# Designing a minibinder against a Nitrosopumilus output domain-containing protein

The target is the output domain-containing protein from Nitrosopumilus.

Target sequence: MSESYDEYRELVAVAVEHALLVMGKLEFHKIQSVLHERYGITTANSLDNPEYLKNILRDYFGNSYQDILDTIYQVIDDKKDVKVIKDFLYVMGT

Starting minibinder, 64 residues: NARSEIKYHLVRELVALYKELDYVEAEEEEEEEEGGEGGEELEAMERALEGAIAIVQAMLKALQ

The predicted pose of the binder on its target:
Amino acid sequence: MSESYDEYRELVAVAVEHALLVMGKLEFHKIQSVLHERYGITTANSLDNPEYLKNILRDYFGNSYQDILDTIYQVIDDKKDVKVIKDFLYVMGT
Amino acid sequence: NARSEIKYHLVRELVALYKELDYVEAEEEEEEEEGGEGGEELEAMERALEGAIAIVQAMLKALQ
């Protein structure tokens, strides 16, 4: 069975969750709370909602946002050229 | 490539272990407030999860 959209959604969710946990458990829980309160989503919905995720992460982390992006890039690694993931990363980096 | 796939699997496992640890820690806190005696089993689970996390972190470091 080829990779599906759900598999890419999981990859991106894992990458985002890992990057937040590297920042700390409190940061991870805070971002989940804000995503839920503002948009009714969680980090599991990251692939589908790059603009919402970017806005929250930039607002909360400020200058540290790039560190989060770098960690996400590291986890995604060789999947960065997959169309849907490439589009996600483009939004996150602009 | 095989290294990238192994790295992703380990990261996925690490995230799952942290989520389990978070759940166990929350259950531990609840048991203390209610005066329950189930704390020994929860502490053993917590220590096992911390051990597993350390192993996965070491494996990720070895891949660097």
């Amino acid at each position: 069975m080829s990779e599906s959209y759900d598999e890419y959604r999981e990859l991106v969710a894992v990458a985002v969750e890992h990057a937040l946990l590297v920042m700390g458990k409190l940061e991870f829980h805070k971002i989940q709370s804000v995503l839920h309160e503002r948009y009714g989503i969680t980090t599991a919905n990251s692939l589908d909602n790059p603009e919402y995720l970017k806005n929250i992460l930039r607002d909360y982390f400020g200058n540290s946002y790039q560190d989060i992006l770098d960690t996400i890039y590291q986890v995604i690694d060789d999947k960065k050229d997959v169309k849907v993931i490439k589009d996600f990363l483009y939004v996150m980096g602009t | 490539n095989a290294r990238s796939e192994i790295k992703y699997h380990l990261v996925r496992e690490l995230v799952a272990l942290y989520k389990e640890l978070d759940y166990v820690e929350a259950e531990e806190e609840e048991e203390e407030e209610e005066g329950g005696e189930g704390g020994e089993e929860l502490e053993a689970m917590e220590r096992a999860l911390e051990g597993a996390i350390a192993i996965v972190q070491a494996m990720l470091k070895a891949l660097q």

Nothing here is measured in an assay: all structures and all effects on binding are model predictions.

## Binder helix 1 along the target

Step 1 mutates the binder from L to F at position 14, in helix 1, and the modelled interaction gets stronger. The leucine only grazes the target's H18, whereas the phenylalanine packs against it. A flat aromatic ring is a good partner for a histidine ring and probably fills space that leucine leaves open. Elsewhere, binder K7 gains a salt bridge with target D77 and binder V11 meets target V14, while binder R12 stops packing against target E10. F14 is carried forward.

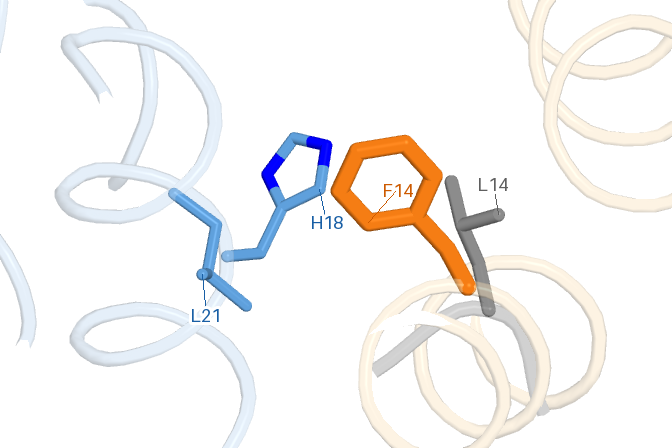
L to F at binder position 14 beside target H18 and L21, with the old side chain in gray, the new one in orange and target residues in blue. Throughout, dashed lines are the polar contacts of just the one model drawn; only those that persist from model to model count as bonds in the text.

Step 2 combines Y to W at position 8 with E to R at position 25, and the pair underperforms the best design so far by a wide margin in silico. Binder Y8 lies against the target's L11 and V14; the bulkier tryptophan keeps L11 but trades V14 for V75. Further along helix 1, binder E25 forms a salt bridge with target K25, and arginine replaces that attraction with two positive charges side by side. Binder D22 also stops packing against that lysine. Repulsion and a poorly seated ring are both plausible causes, and this step cannot separate them.

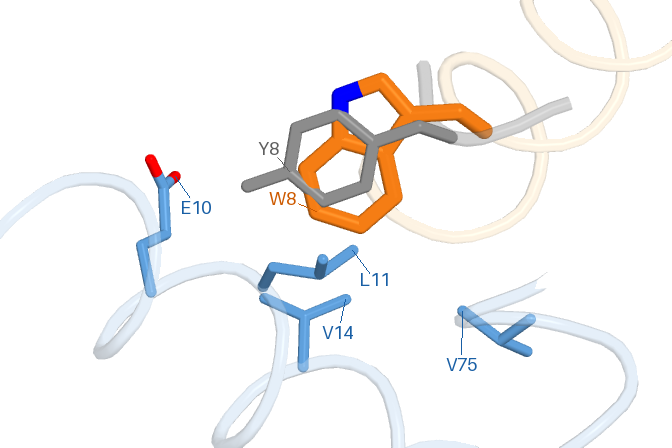
Y to W at binder position 8, with target E10, L11, V14 and V75.

Step 3 pairs E to P at position 5 with F to K at position 14. The predicted effect is strongly negative. Before the mutations, binder E5 has a salt bridge with target K79 and binder F14 rests on target H18; afterwards, the model cannot place the binder reliably, so there are no new contacts to read. Proline lacks a backbone NH and tends to disrupt helices, while lysine puts a flexible, charged chain where a ring was packed. Either could be enough.

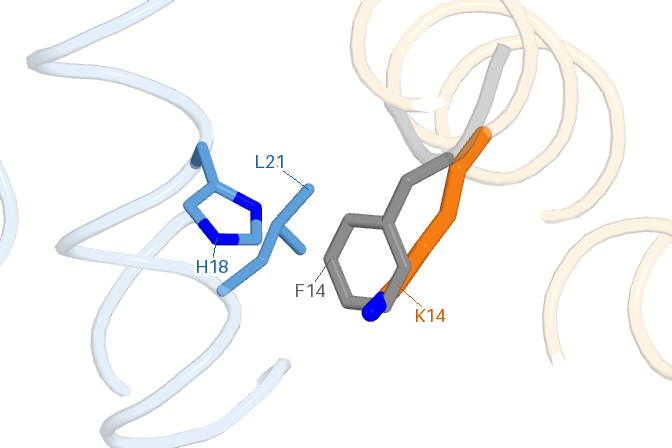
F to K at binder position 14, with target H18 and L21.

## The patch around target V14 and H18

Step 4 changes V to S at position 11, leaving the modelled interaction about as strong as before. The valine touches the target's V14, H18 and V75. Serine lets go of V14, keeps the others and adds a hydrogen bond to H18. Binder F14 now reaches target V22, but binder K7 loses a hydrogen bond to the backbone of target Q74, and binder D22 loses its packing against target K25. Gains and losses appear to cancel, and valine stays.

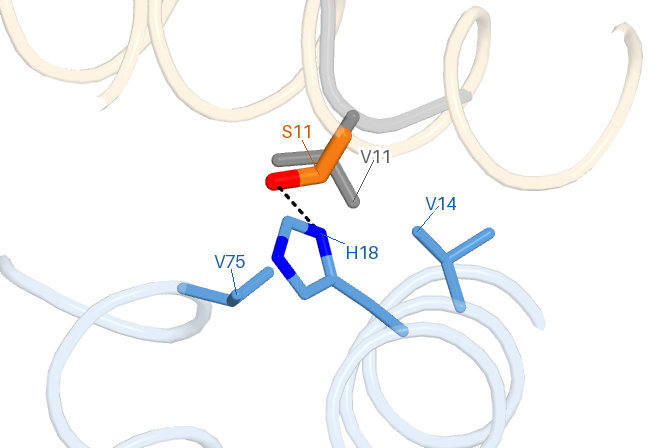
V to S at binder position 11, with target V14, H18 and V75.

In step 5, V to I at position 15 makes no appreciable difference in silico. The binder's valine already sits against target E17, H18 and L21, and isoleucine's extra carbon extends the contact to target V14. Both side chains are branched and hydrophobic, so they probably do the same job. An added contact need not mean a better design, and the mutation is not kept.

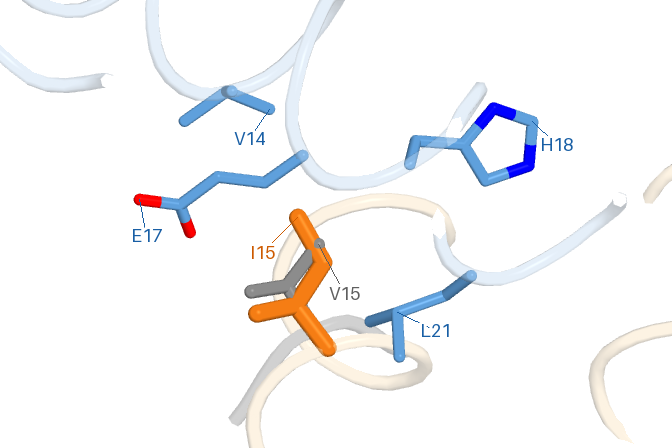
V to I at binder position 15, with target V14, E17, H18 and L21.

Step 6 tries V to A at position 11, which is expected to enhance affinity. Alanine gives up the contact with target V14 but still touches target H18 and V75. Nearby, binder S4 and K7 gain packing against target D77, and binder Y8 gains a hydrogen bond to target E10. One reading is that a smaller side chain lets this end of the helix settle against the target; alanine also favors helices more than valine does. Serine is small too, but its polar hydroxyl and weaker helix preference may offset the benefit. A11 joins F14 in the best design so far.

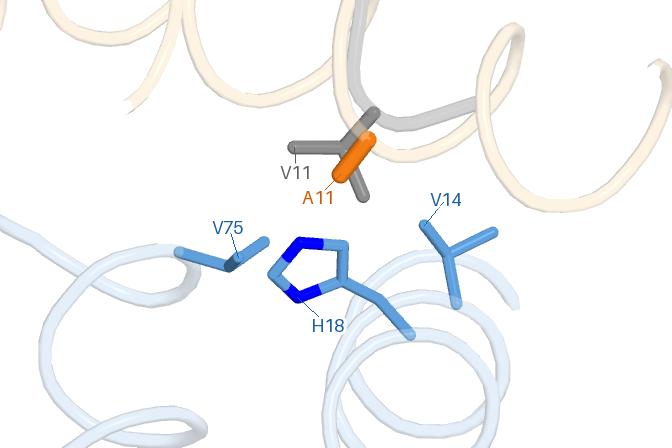
V to A at binder position 11, with target V14, H18 and V75.

## Both binder helices at the central patch

Step 7 changes L to D at position 60, in helix 2, and the modelled interaction gets much weaker. The leucine packs against target H18. Aspartate hydrogen-bonds to that histidine and touches target V22, but binder F14 loses its hold on H18, and the binder's K7 packing with target D77 and Y8 hydrogen bond with target E10 disappear. New contacts, from binder N1 to target D78 and from binder Y18 to target F28 and H29, do not compensate. The likely lesson is that a charge beside a hydrophobic patch costs more than its hydrogen bond returns.

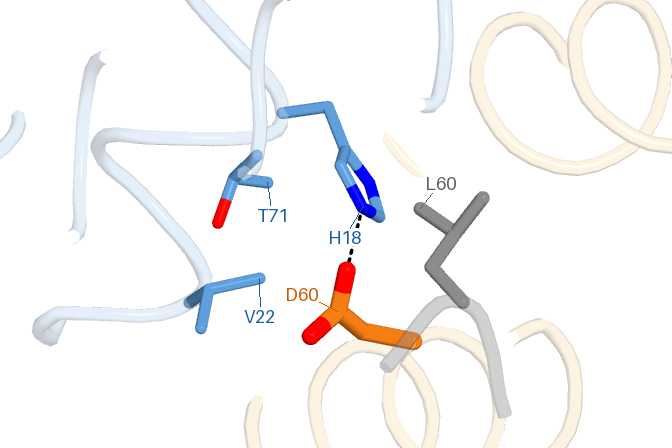
L to D at binder position 60, with target H18, V22 and T71 and the old binder laid onto the new pose.

Step 8 makes two mutations, F to L at position 14 and R to A at position 47, which together are expected to hurt a great deal. By now binder F14 packs against target H18, L21 and V22. Leucine makes only glancing contact with H18, and binder L60 loses its contact with that histidine too. Position 47, in helix 2, has no lasting contact with the target as either residue. Step 1 makes the missing ring the leading suspect, although an effect of A47 on the binder's own fold cannot be excluded.

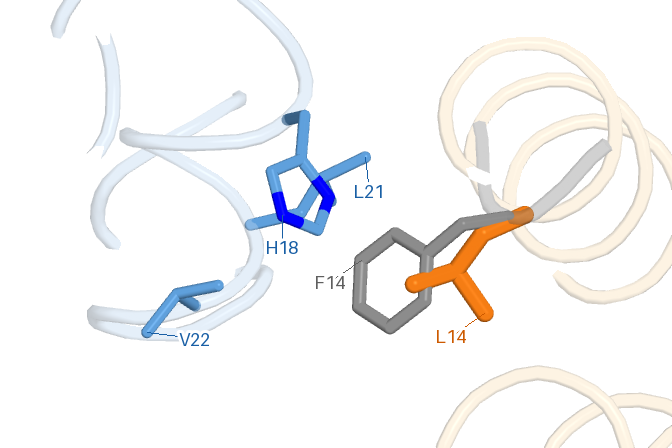
F to L at binder position 14, with target H18, L21 and V22.

Step 9 brings together Y to L at position 8 and L to Q at position 60. This variant underperforms badly in silico. In the best design so far, binder Y8 covers target E10, L11 and V14 and hydrogen-bonds to E10, while binder L60 leans on target H18. The variant yields no trustworthy bound structure. Leucine offers neither tyrosine's broad ring nor its hydroxyl, and glutamine makes a hydrophobic contact polar, so the damage could come from either site or both.

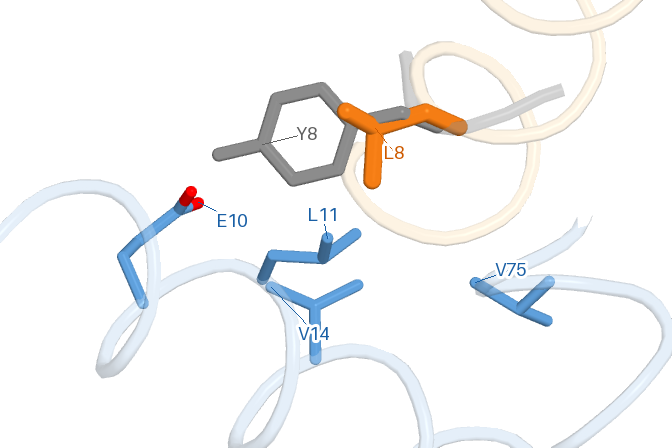
Y to L at binder position 8, with target E10, L11, V14 and V75.

With step 10, A to K at position 11, the predicted effect is large and negative. Lysine touches target H18 and V75 just as alanine does, so the difference shows up in its neighbors. Binder S4 and K7 stop packing against target D77, and S4 loses a hydrogen bond to target D78, while further along binder Y18 picks up target F28 and H29. This suggests that a long, charged side chain pries the start of helix 1 away from the target, the reverse of what alanine seems to allow.

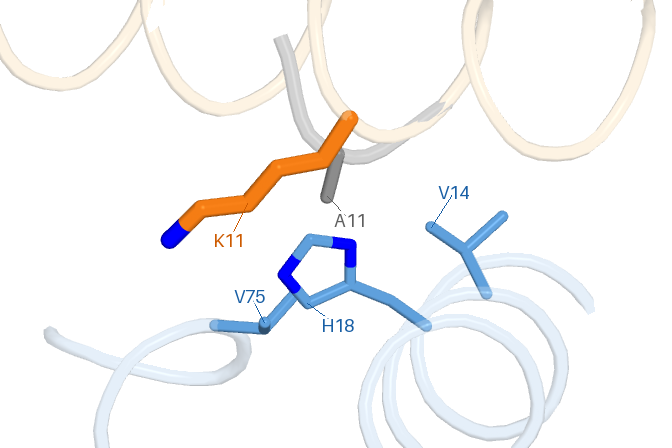
A to K at binder position 11, with target V14, H18 and V75.

## The rim of the interface and helix 2

Step 11 combines Y to K at position 18 with Q to N at position 64, and the result outperforms the best design so far in silico. Binder K18 packs against target L21 as the tyrosine did, which lysine can do with the hydrocarbon part of its chain. At the binder's C-terminus, the shorter asparagine keeps glutamine's contact with target Q74 and adds a hydrogen bond to it. Binder K19 also comes to rest on target F28. Neither mutation is tested alone, so the credit belongs to the pair, and both are carried forward.

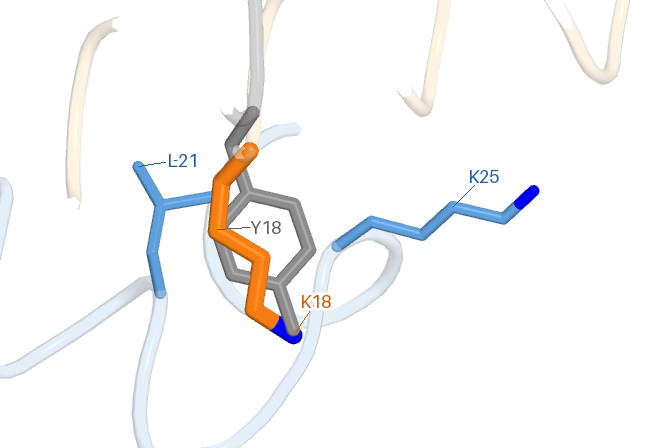
Y to K at binder position 18, with target L21 and K25.

Step 12, M to Q at position 45, is predicted to be neutral. This helix 2 position makes no persistent contact with the target before or after the mutation, so a more polar side chain has little to alter at the interface. Methionine stays.

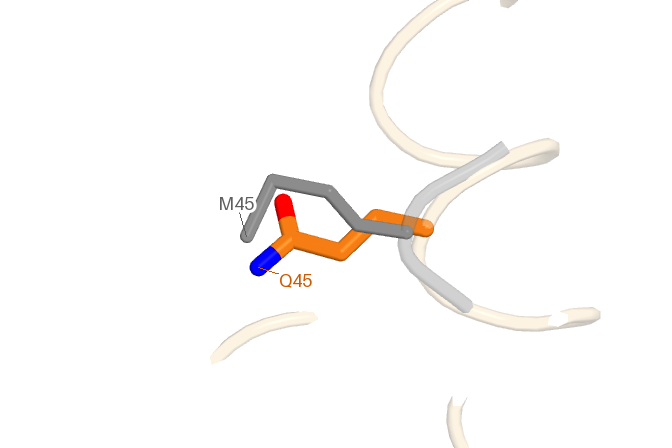
M to Q at binder position 45, with no target residue close enough to be drawn.

Step 13 changes M to R at position 59, and predicted affinity stays about level. Although it is next to binder L60 in helix 2, neither side chain engages the target consistently. Binder S4 loses a hydrogen bond to target D77 and binder D22 loses a salt bridge with target K25, which hints that individual polar contacts at the rim can come and go at little cost. The mutation is not adopted.

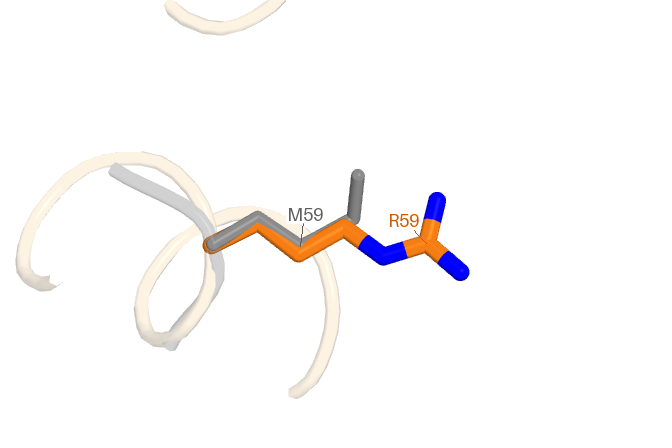
M to R at binder position 59, with no target residue close enough to be drawn.

## The contact face of helix 1 and its surroundings

Step 14 changes F to Y at position 14, a mutation expected to reduce affinity sharply. Binder F14 nestles against target H18, L21 and V22, but tyrosine finds no stable contact at all. The binder shifts on the target, and the salt bridge from binder D22 to target K25 is lost. The only chemical difference is a hydroxyl, so the site probably has no room or no hydrogen-bonding partner for it. A substitution that looks conservative can be drastic in a snug, nonpolar site.

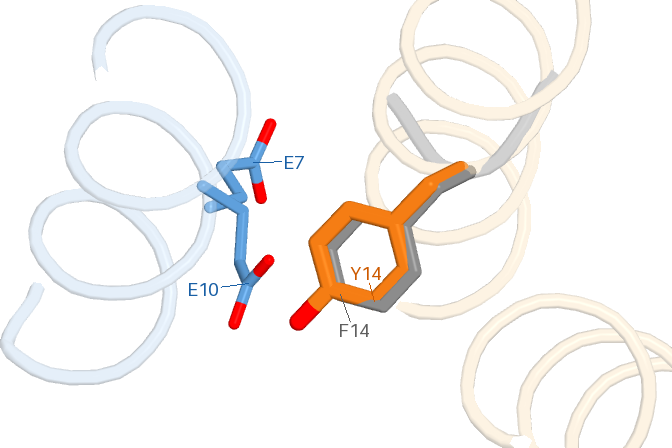
F to Y at binder position 14, with target E7 and E10 and the old binder laid onto the new pose.

Step 15 joins A to K at position 11 with R to Y at position 12, and the modelled interaction becomes far weaker. Beforehand, binder A11 touches target H18 and V75, while binder R12 forms a salt bridge with target E10 and packs against target V14. With both mutations, the binder's placement is uncertain. Tyrosine cannot supply arginine's charge, but K11 alone already does badly in step 10, so this step says little about position 12 itself.

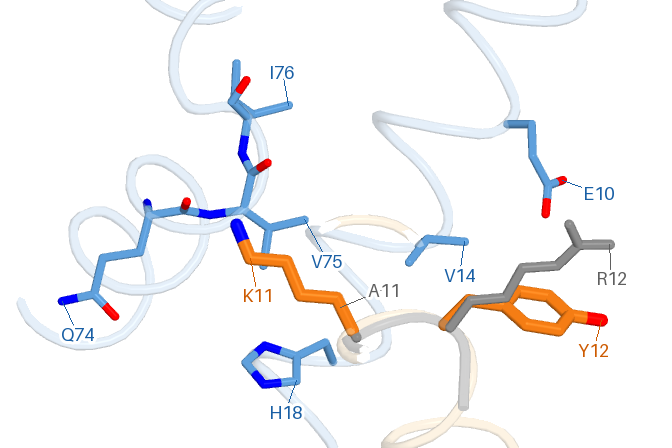
A to K at binder position 11 and R to Y at position 12, with target E10, V14, H18, Q74, V75 and I76 and the variant laid onto the earlier design's pose.

In step 16, V to K at position 15 is expected to hurt severely. The valine lies against target E17, H18 and L21, and with lysine the model finds no convincing way to dock the binder. One might expect lysine to pair with target E17, but the position seems too enclosed for a long, charged chain. Together with the neutral isoleucine of step 5, this points to a need for a compact hydrophobic residue.

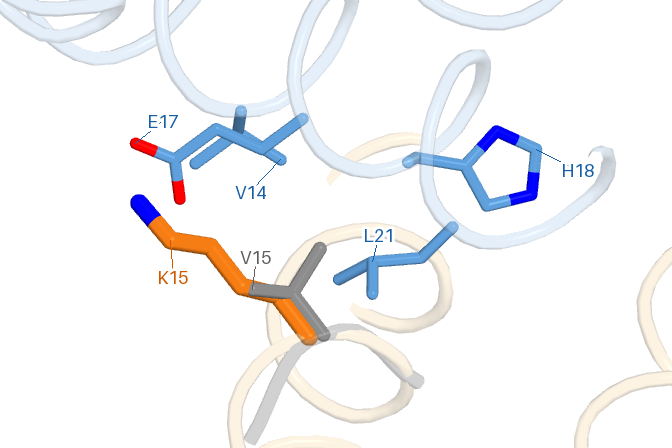
V to K at binder position 15, with target V14, E17, H18 and L21.

Step 17 pairs E to M at position 28 with A to Q at position 52, and the variant performs about the same in silico. Position 28 is in helix 1 and position 52 in helix 2, and neither holds a contact with the target, with the old or the new side chain. That probably explains the indifference. Neither mutation is retained.

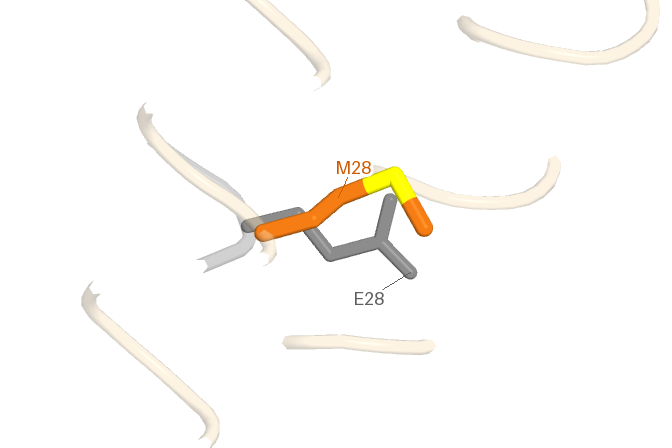
E to M at binder position 28, with no target residue close enough to be drawn.

Step 18 changes Y to A at position 8, and the predicted effect is heavily negative. The binder's tyrosine spreads over target E10, L11 and V14; with only a methyl group left, no dependable complex emerges. Unlike steps 2 and 9, this one isolates position 8, and it suggests that the ring helps anchor the binder. Trimming to alanine, predicted to help at position 11, has the opposite effect one helical turn away.

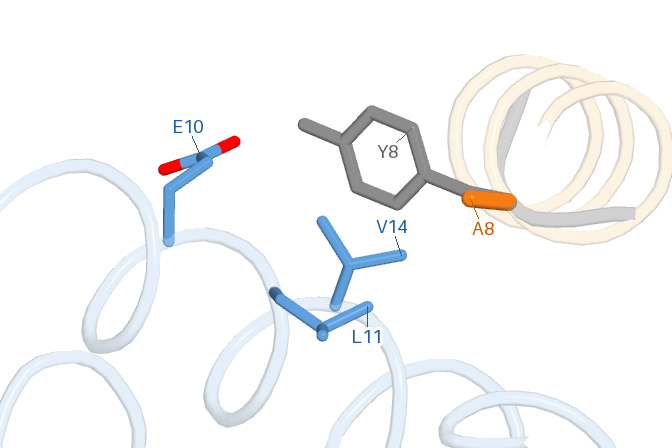
Y to A at binder position 8, with target E10, L11 and V14.

## The interface as a whole

The best design overall comes from step 11. It carries L to F at position 14, V to A at position 11, Y to K at position 18 and Q to N at position 64. It far outperforms the starting design in silico, and its interface is predicted with confidence.

Final sequence: NARSEIKYHLAREFVALKKELDYVEAEEEEEEEEGGEGGEELEAMERALEGAIAIVQAMLKALN

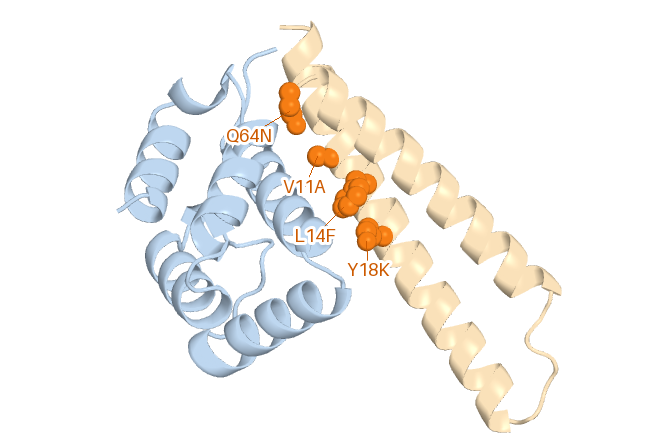
The whole final complex, with the target in pale blue, the binder in pale orange and the side chains that differ from the start as orange spheres.

The predictions favor a helix that lays a largely nonpolar face across the target's L11, V14, H18, L21, V22 and V75. On the binder, they favor tyrosine at position 8, a very small residue, preferably alanine, at 11, phenylalanine at 14, and valine or isoleucine at 15. In helix 2, leucine at 60 fares better than aspartate, while the mutations tried at 45, 52 and 59 matter little.

Around this core, the favored design matches the target's polar residues. Binder N1, S4 and K7 engage target D77 and D78, and binder R12 and K19 pair with target E10 and E17. Binder D22 and E25 meet target K25, and binder N64 hydrogen-bonds to target Q74, with its benefit seen only alongside binder K18.

The predictions argue against lysine at binder positions 11 and 15, aspartate at 60, removing the ring at 8, and either leucine or tyrosine at 14. Proline early in helix 1 and a positive charge facing target K25 also look risky, though each is tested only in combination. Overall, they favor closely fitted side chains at the center and complementary charges at the rim.